Editing a nanobody against an EthD domain-containing protein

The surface this nanobody covers is made of two loops and parts of two helices on its target, an EthD domain-containing protein from Eurotiales. All structures and binding changes described here are computed, and none has been confirmed by measurement.

Target: MTISLLLLGTRNPTIPPSTFKAHLESHVELIKRLTGDAFPLAHRRSYILRTTQSDFEFDSVAELTFEDQAALERFQARVRAPEAAKLLKEDEDRFSDRGRLCIVRLGEVVETRR

Starting nanobody, 116 residues: EVQLVESGGGQVETGGSLRLSCQASGSPISGYSFAWFRQRPGKEREFVATIFASGGGTTYGSSVKGRFTISRDNAKSTVYLQMNSLKPEDTAVYYCYAYYNRKESWGQGTQVTVSS

Co-folded model of the target and the binder:
């Protein structure tokens, strides 16, 4: 069974939304270089458009998909290595309010189709 | 939280230079990202420049890139905006903004007027 993580990110409010997107896209390329063959099967970003007033304060949703638990653990090991973690933290500070990042693992998925 | 006071505004002729300062107090500033925003008469507040807490990175609005430079001196708790080659369209109230982990602060603004 594949494993999915959602990363809910918040823009560093010192920068405009277009700059946030540019940095997050570049950040994913950095992750790919640092993780190599451990990069997830998919890393999908959605940038939130607000059509109504709400308390939902996130600016992006990233969904990371892994083949299995072992693949997830290989990825985690690569991004948590001291040198990689330092580079990733420094890069994240350029676009993200890192104190507000939420990471969740999706549990059982239930779908109704037409 | 930090409290911010801008200074260094004034009147200057087209082509001139000004340096704005943003003095922070109340907390050490090393973890904060800082930005300058400006509000032209009758317009919405707009982004000018940012200096990030980590790595010393900066970013600029397209209308000021190459003419303005943001910098910081953490020991003096001060952020600067060096404005060169000023144009009449740079006339605005300039606001300093600081942000760290859900804590934000705005200064009261300093007026910059660029005459022909």
């Amino acid at each position: 069974m594949t494993i999915s993580l959602l990363l809910l990110g918040t823009r560093n409010p010192t920068i405009p939304p277009s700059t946030f997107k540019a940095h997050l896209e570049s950040h994913v390329e950095l992750i790919k270089r640092l993780t190599g063959d451990a990069f997830p099967l998919a890393h999908r970003r959605s940038y939130i458009l607000r059509t109504t007033q709400s308390d939902f304060e996130f600016d992006s949703v990233a969904e990371l998909t892994f083949e299995d638990q072992a693949a997830l653990e290989r990825f985690q090991a690569r991004v948590r290595a001291p040198e990689a973690a330092k580079l990733l933290k420094e890069d994240e500070d350029r676009f993200s309010d890192r104190g507000r990042l939420c990471i969740v693992r999706l549990g059982e998925v239930v779908e109704t189709r037409r | 939280e930090v409290q911010l006071v801008e200074s260094g505004g004034g009147q200057v002729e087209t082509g001139g230079s000004l340096r704005l300062s943003c003095q922070a107090s109340g907390s050490p500033i090393s973890g904060y990202s800082f930005a300058w925003f400006r509000q032209r008469p009758g317009k919405e507040r707009e982004f000018v420049a940012t200096i990030f807490a980590s790595g010393g990175g900066t970013t600029y609005g397209s209308s000021v890139k190459g003419r303005f430079t943001i910098s910081r001196d953490n020991a003096k708790s001060t952020v600067y905006l060096q404005m060169n080659s000023l144009k009449p369209e740079d006339t605005a109230v300039y606001y300093c903004y600081a942000y760290y982990n859900r804590k934000e602060s705005w200064g009261q603004g300093t007026q910059v007027t660029v005459s022909s």

Numbering is sequential along each chain and follows no antibody scheme. Each mutant is made from the best design so far, the incumbent, and compared with it. Edits always belong to the binder, mostly in its three binding loops, CDR1 to CDR3. The starting design has no reliable placement on the target.

1. S33D/S54G adds a negative charge to CDR1 and removes a hydroxyl from CDR2, where neither serine has a dependable contact yet. The predicted outcome is a loss of binding. The mutant also lacks a reliable placement, so contacts cannot explain the result, and the starting design stays.

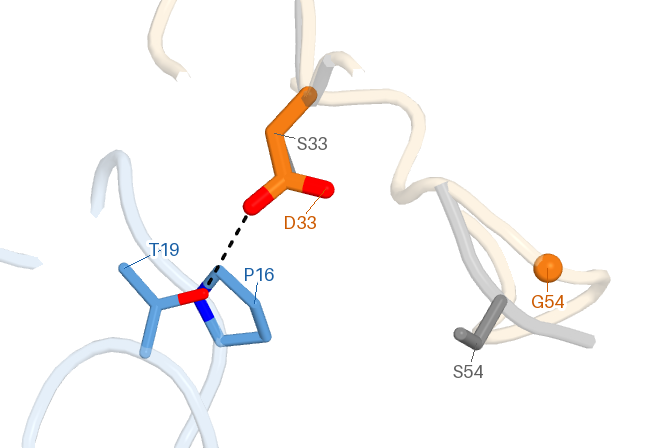
S33D/S54G near target P16 and T19, with the designs superimposed, old side chains gray, new ones orange and target residues blue. Dashes in these pictures mark polar contacts in a single prediction; the text counts only contacts that most of the models share.

2. F52W/N101R enlarges a CDR2 aromatic ring and adds a positive charge to CDR3, at positions with no established partners. Were the binder to take on these edits, the expected result would be weaker binding. No convincing complex emerges to show why, and both are discarded.

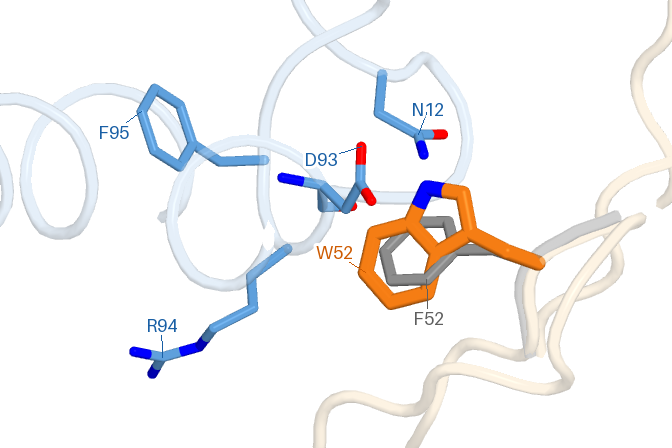
F52W beside target N12, D93, R94 and F95, with the designs superimposed.

3. F52D/R102N trades the same ring for an acid and removes a CDR3 positive charge, again with no known contacts at stake. Following these edits, the modelled complex shows impaired binding. Its geometry is too uncertain to suggest a cause, and the incumbent stands.

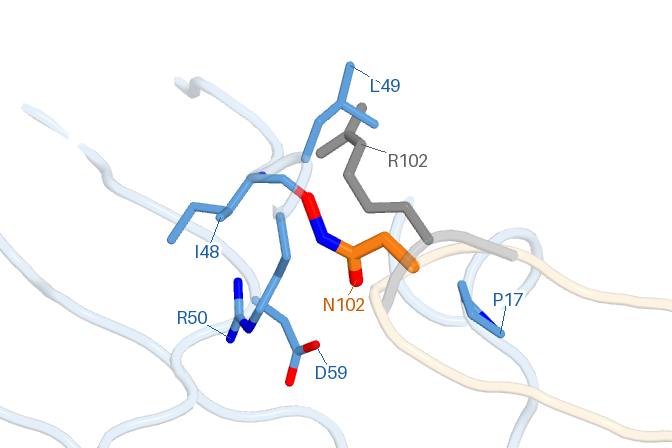
R102N with target P17, I48, L49, R50 and D59, the designs superimposed.

4. G57S/E104G gives a CDR2 glycine a small polar side chain and strips an acid from CDR3. Neither original residue has an assignable contact. In summary, the prediction is an improvement, and this mutant becomes the incumbent. The nanobody now has a defined position over the target loop N12–I15. Binder S57 only grazes target R94, and G104 has no lasting partner, so their own contacts explain little. Changed loop flexibility or the removed charge might matter, but the edits cannot be separated.

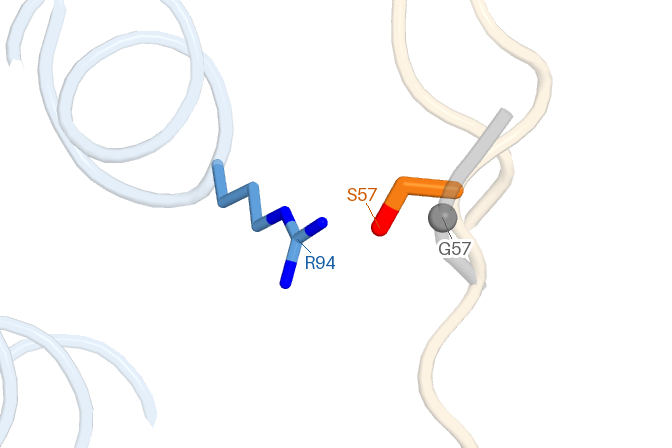
G57S next to target R94.

5. A35I/Y99D alters CDR1's A35, which rests against target T14, and CDR3's Y99, which lies against target P13 and D97 and hydrogen-bonds to the latter. Built from the incumbent, this variant is predicted to be much the weaker binder and is dropped. The defined placement disappears. Isoleucine may crowd T14, while aspartate gives up the ring and brings a negative charge toward D97.

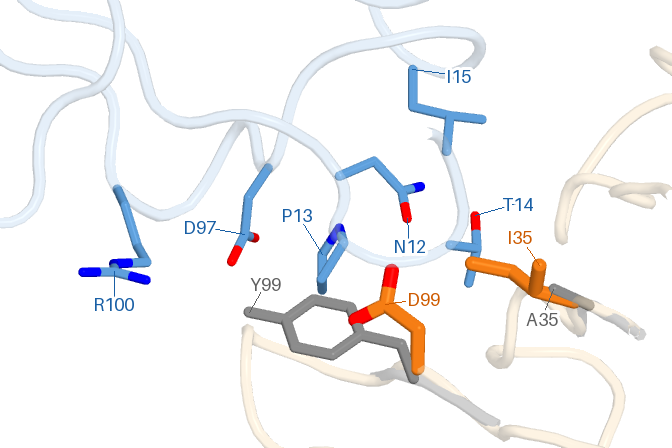
Y99D and A35I superimposed on the incumbent near target N12–I15, D97 and R100.

6. F52T/Y97I/Y99W changes three aromatics. Binder F52 sits against target I15 and R94, binder Y97 against target P13 and T14, and binder Y99 against target P13 and D97. The computed outcome is a large loss of binding, so the incumbent stays. No new contacts can be trusted. The smaller residues probably cover less of the target, and tryptophan, though aromatic, cannot put a hydrogen-bond donor where tyrosine does.

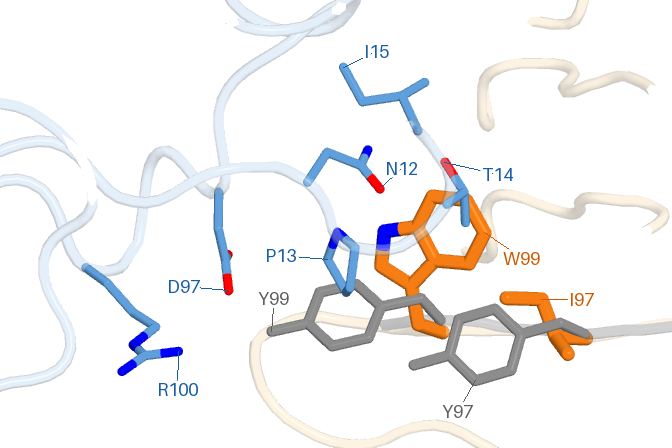
Y99W and Y97I superimposed on the incumbent beside target N12–I15, D97 and R100.

7. T50V/F52L edits CDR2, where T50 hydrogen-bonds to the backbone of target T14 and touches T14 and I15, while F52 meets I15 and R94. Were the binder to adopt this pair, predicted binding would fall sharply, so it is set aside. The docking becomes uncertain. Valine has threonine's shape without its hydroxyl, and leucine is hydrophobic without being flat. Either difference could be responsible.

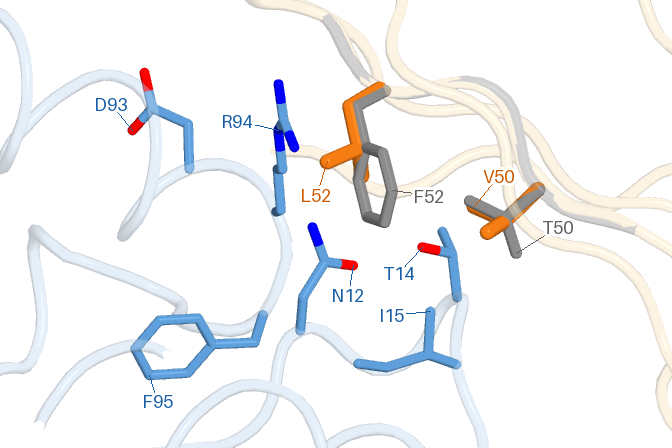
F52L and T50V superimposed on the incumbent near target N12, T14, I15 and D93–F95.

8. S33Q/A35R/Y99I replaces S33, which hydrogen-bonds to target N12 and touches T14, along with A35, also against T14, and Y99, the partner of target P13 and D97. Following these edits, the modelled complex shows severely impaired binding, and none is kept. There is no dependable arrangement to inspect. Two long side chains may not fit around T14, and isoleucine cannot supply tyrosine's hydrogen bond.

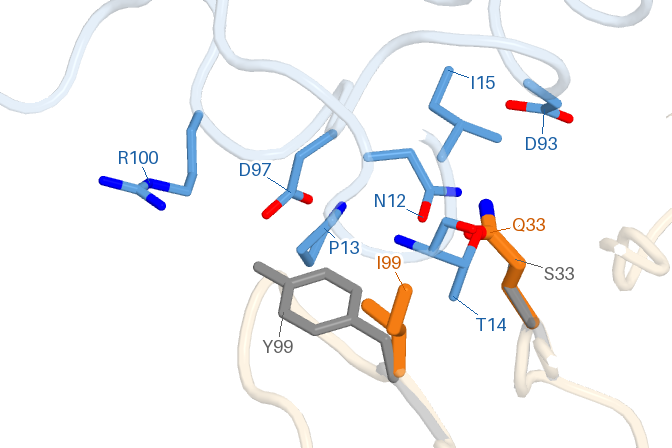
Y99I and S33Q superimposed on the incumbent near target N12–I15, D93, D97 and R100.

9. T50S/F52M/Y97L changes binder residues that together contact target P13, T14, I15 and R94, with T50 bonding to the T14 backbone. The predicted verdict is a setback, and the incumbent remains. The placement is again unreliable, but the loss is milder than with T50V/F52L. Serine's retained hydroxyl or methionine's flexibility might soften it, though this comparison isolates neither.

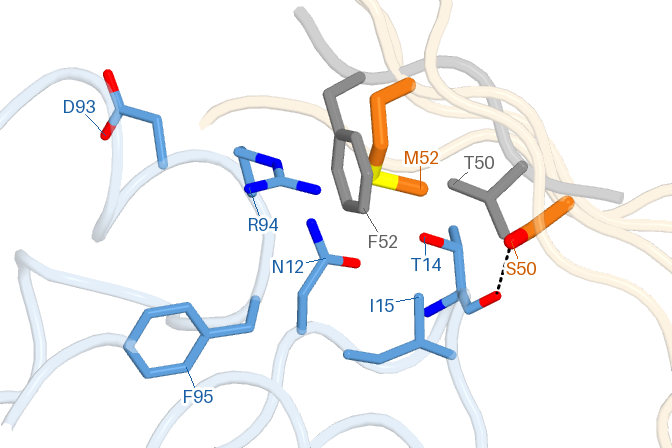
F52M and T50S beside target N12, T14, I15 and D93–F95.

10. S57H/Y97H/R102S changes S57, at the fringe of target R94, and Y97, against target P13 and T14. It also replaces R102, which lies against target R100 despite their shared positive charge. This variant of the incumbent is expected to bind far more weakly and is not retained. It has no settled position. Relieving charge repulsion sounds helpful, but arginines can stack through their flat ends, and serine would forfeit that contact. Either histidine could equally be the cause.

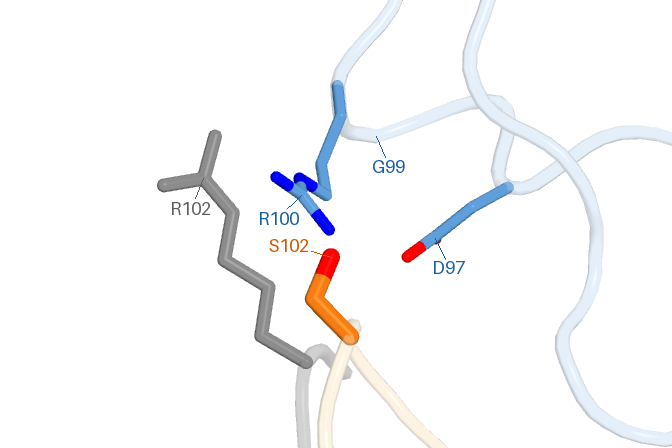
R102S superimposed on the incumbent near target D97, G99 and R100.

11. Y97A/Y99F edits the CDR3 tyrosines that both touch target P13, with Y97 also reaching T14 and Y99 bonding to target D97. The predicted outcome is a large loss of binding, leaving the incumbent in place. The model no longer settles on an interface. Phenylalanine lacks only the hydroxyl, which makes the bond to D97 a tempting explanation, but alanine removes a whole ring at the same time.

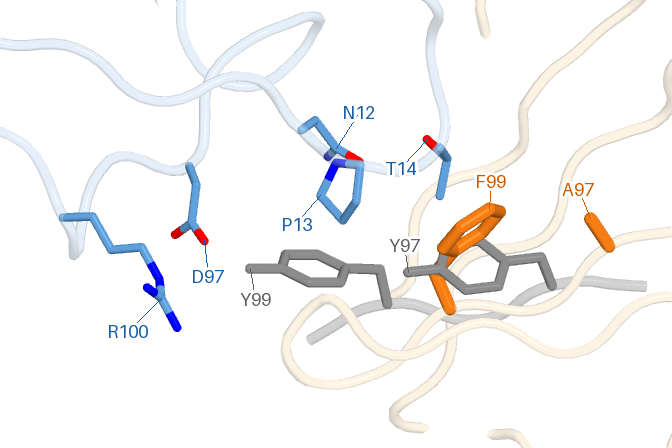
Y99F and Y97A beside target N12–T14, D97 and R100.

12. F52Q/Y97V replaces the ring against target I15 and R94 and the ring against target P13 and T14. Were the binder to carry these edits, the expected result would be much poorer binding, so neither goes forward. No reliable contacts remain. Polar glutamine and short valine plausibly make poor substitutes for broad aromatic faces against these largely nonpolar contact points.

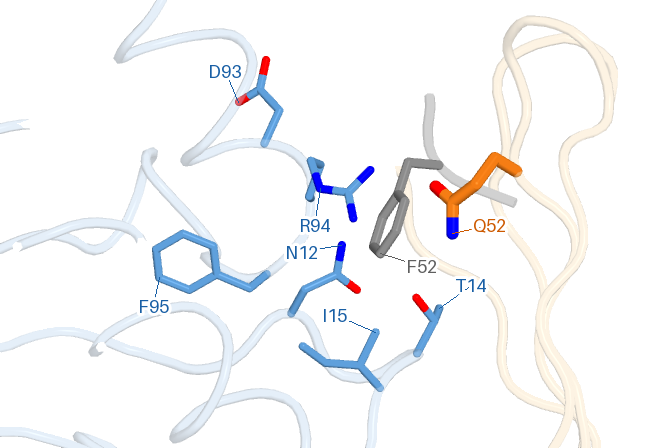
F52Q near target N12, T14, I15 and D93–F95.

13. S33D/F34L/Y99H changes S33, the partner of target N12 and T14, and F34, which only brushes T14. It also swaps Y99, against target P13 and D97, for another ring. Following these edits, computed binding is greatly impaired, and the incumbent holds. The placement is lost. Histidine can donate a hydrogen bond but may be too short to reach D97, although the CDR1 edits could also contribute.

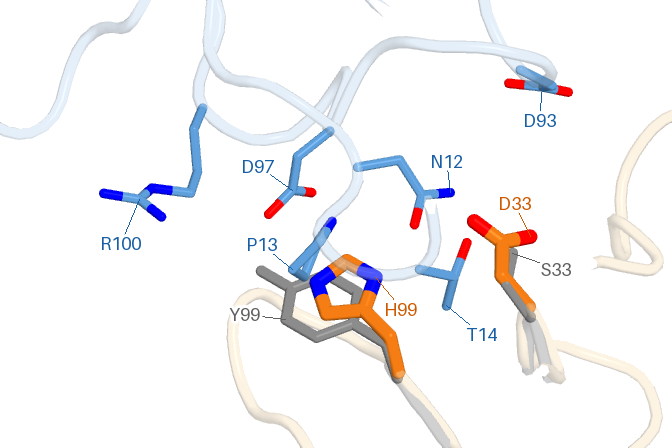
Y99H and S33D superimposed on the incumbent near target N12–T14, D93, D97 and R100.

14. A35G/Y99S shrinks the residue against target T14 and the one against target P13 and D97. The prediction, in short, is a major setback, and the pair is rejected. The complex is poorly defined. Glycine removes the methyl that meets T14, and serine's hydroxyl, without a ring to extend it, probably falls short of D97.

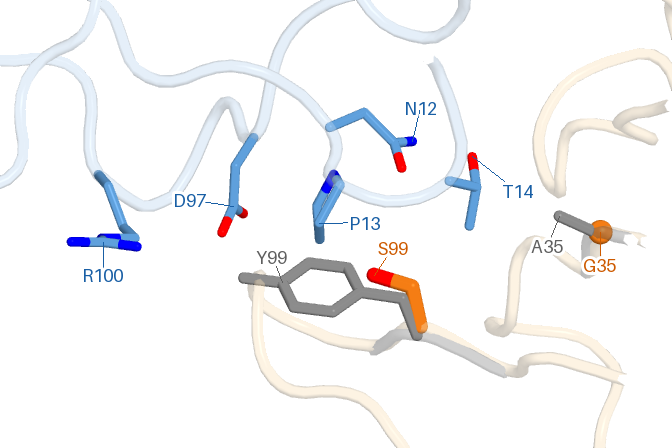
Y99S and A35G superimposed on the incumbent beside target N12–T14, D97 and R100.

15. P28T/S33D/F34M lies entirely in CDR1. P28 has no consistent partner, S33 bonds to target N12 and touches T14, and F34 skims T14. Made from the incumbent, this variant is predicted to be much the stronger binder and takes its place. Binder D33 keeps the hydrogen bond to N12 and, in place of the T14 contact, forms a salt bridge with target R98. T28 and M34 make no persistent target contact. Elsewhere, binder F47 gains contact with target I15 and binder T59 with target H23, while binder Y97 leaves P13.

The salt bridge is an appealing explanation, but the other edits may reshape CDR1. S33D also appears in the unsuccessful mutants 1 and 13, so any benefit seems to depend on its company.

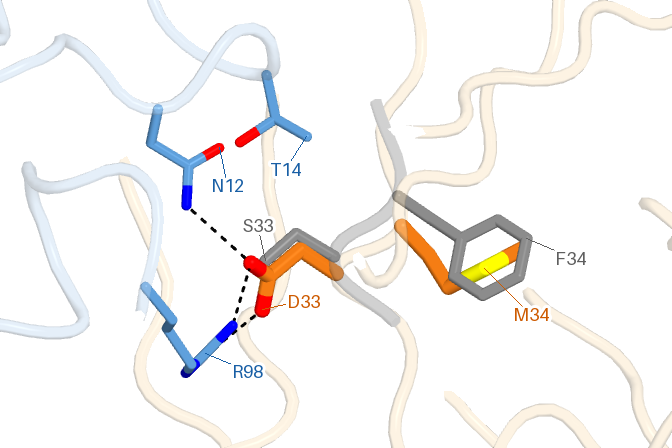
S33D and F34M with target N12, T14 and R98.

16. S54N/R102E alters S54, which nestles against target D93 and hydrogen-bonds to it and R98, and reverses the charge of R102 beside target R100. The predicted outcome is a large loss of binding, and the incumbent is kept. No trustworthy placement survives, despite the possible attraction between glutamate and R100. Asparagine may be too large for serine's niche, or glutamate may lose arginine's contact and be repelled by nearby target D97.

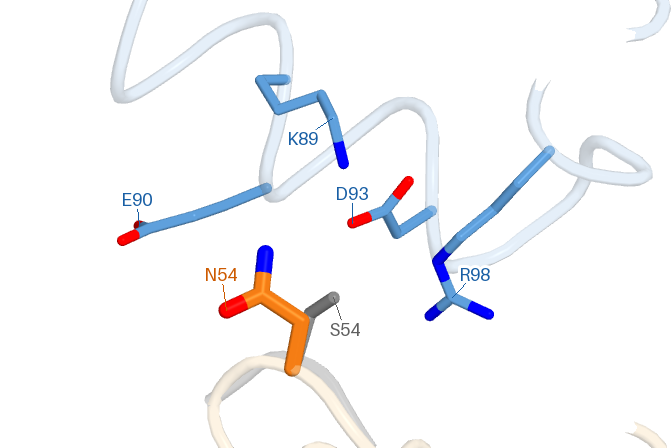
S54N superimposed on the incumbent near target K89, E90, D93 and R98.

The best design is mutant 15, carrying P28T/S33D/F34M/G57S/E104G. It is predicted to bind far better than the start, with moderate confidence in its interface.

Final nanobody: EVQLVESGGGQVETGGSLRLSCQASGSTISGYDMAWFRQRPGKEREFVATIFASGGSTTYGSSVKGRFTISRDNAKSTVYLQMNSLKPEDTAVYYCYAYYNRKGSWGQGTQVTVSS

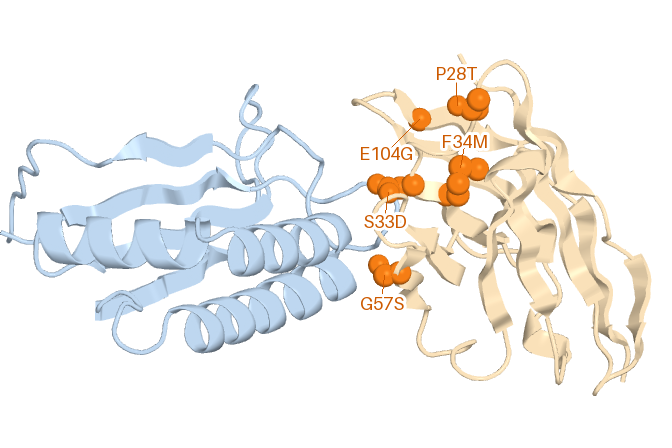
The final complex, with the target pale blue, the binder pale orange and side chains that differ from the start as orange spheres.

The predictions favor a binder that encloses the target loop N12–P16. Around target T14, they favor a small residue at binder position 35, threonine at 50 to bond to the backbone, and aromatics at 37 and 97. Binder F47 covers target I15 and P16, while F52 spans I15 and R94. At the edges, binder S57 meets target R94 and T59 meets H23.

On the target's charged stretch, D93–R100, the favored partners are aspartate at binder position 33 for R98 and nearby N12, serine at 54 for D93 and R98, and tyrosine at 99 for D97 and nearby P13. Arginine at 102 is accommodated beside target R100 despite the like charge.

The predictions argue against replacing the rings at binder positions 52, 97 and 99, resizing 35, changing 50 or 54, or altering 102 on charge alone. Every mutant tried at those positions fares worse, but each carries several edits, so the preferences at individual positions remain inferences.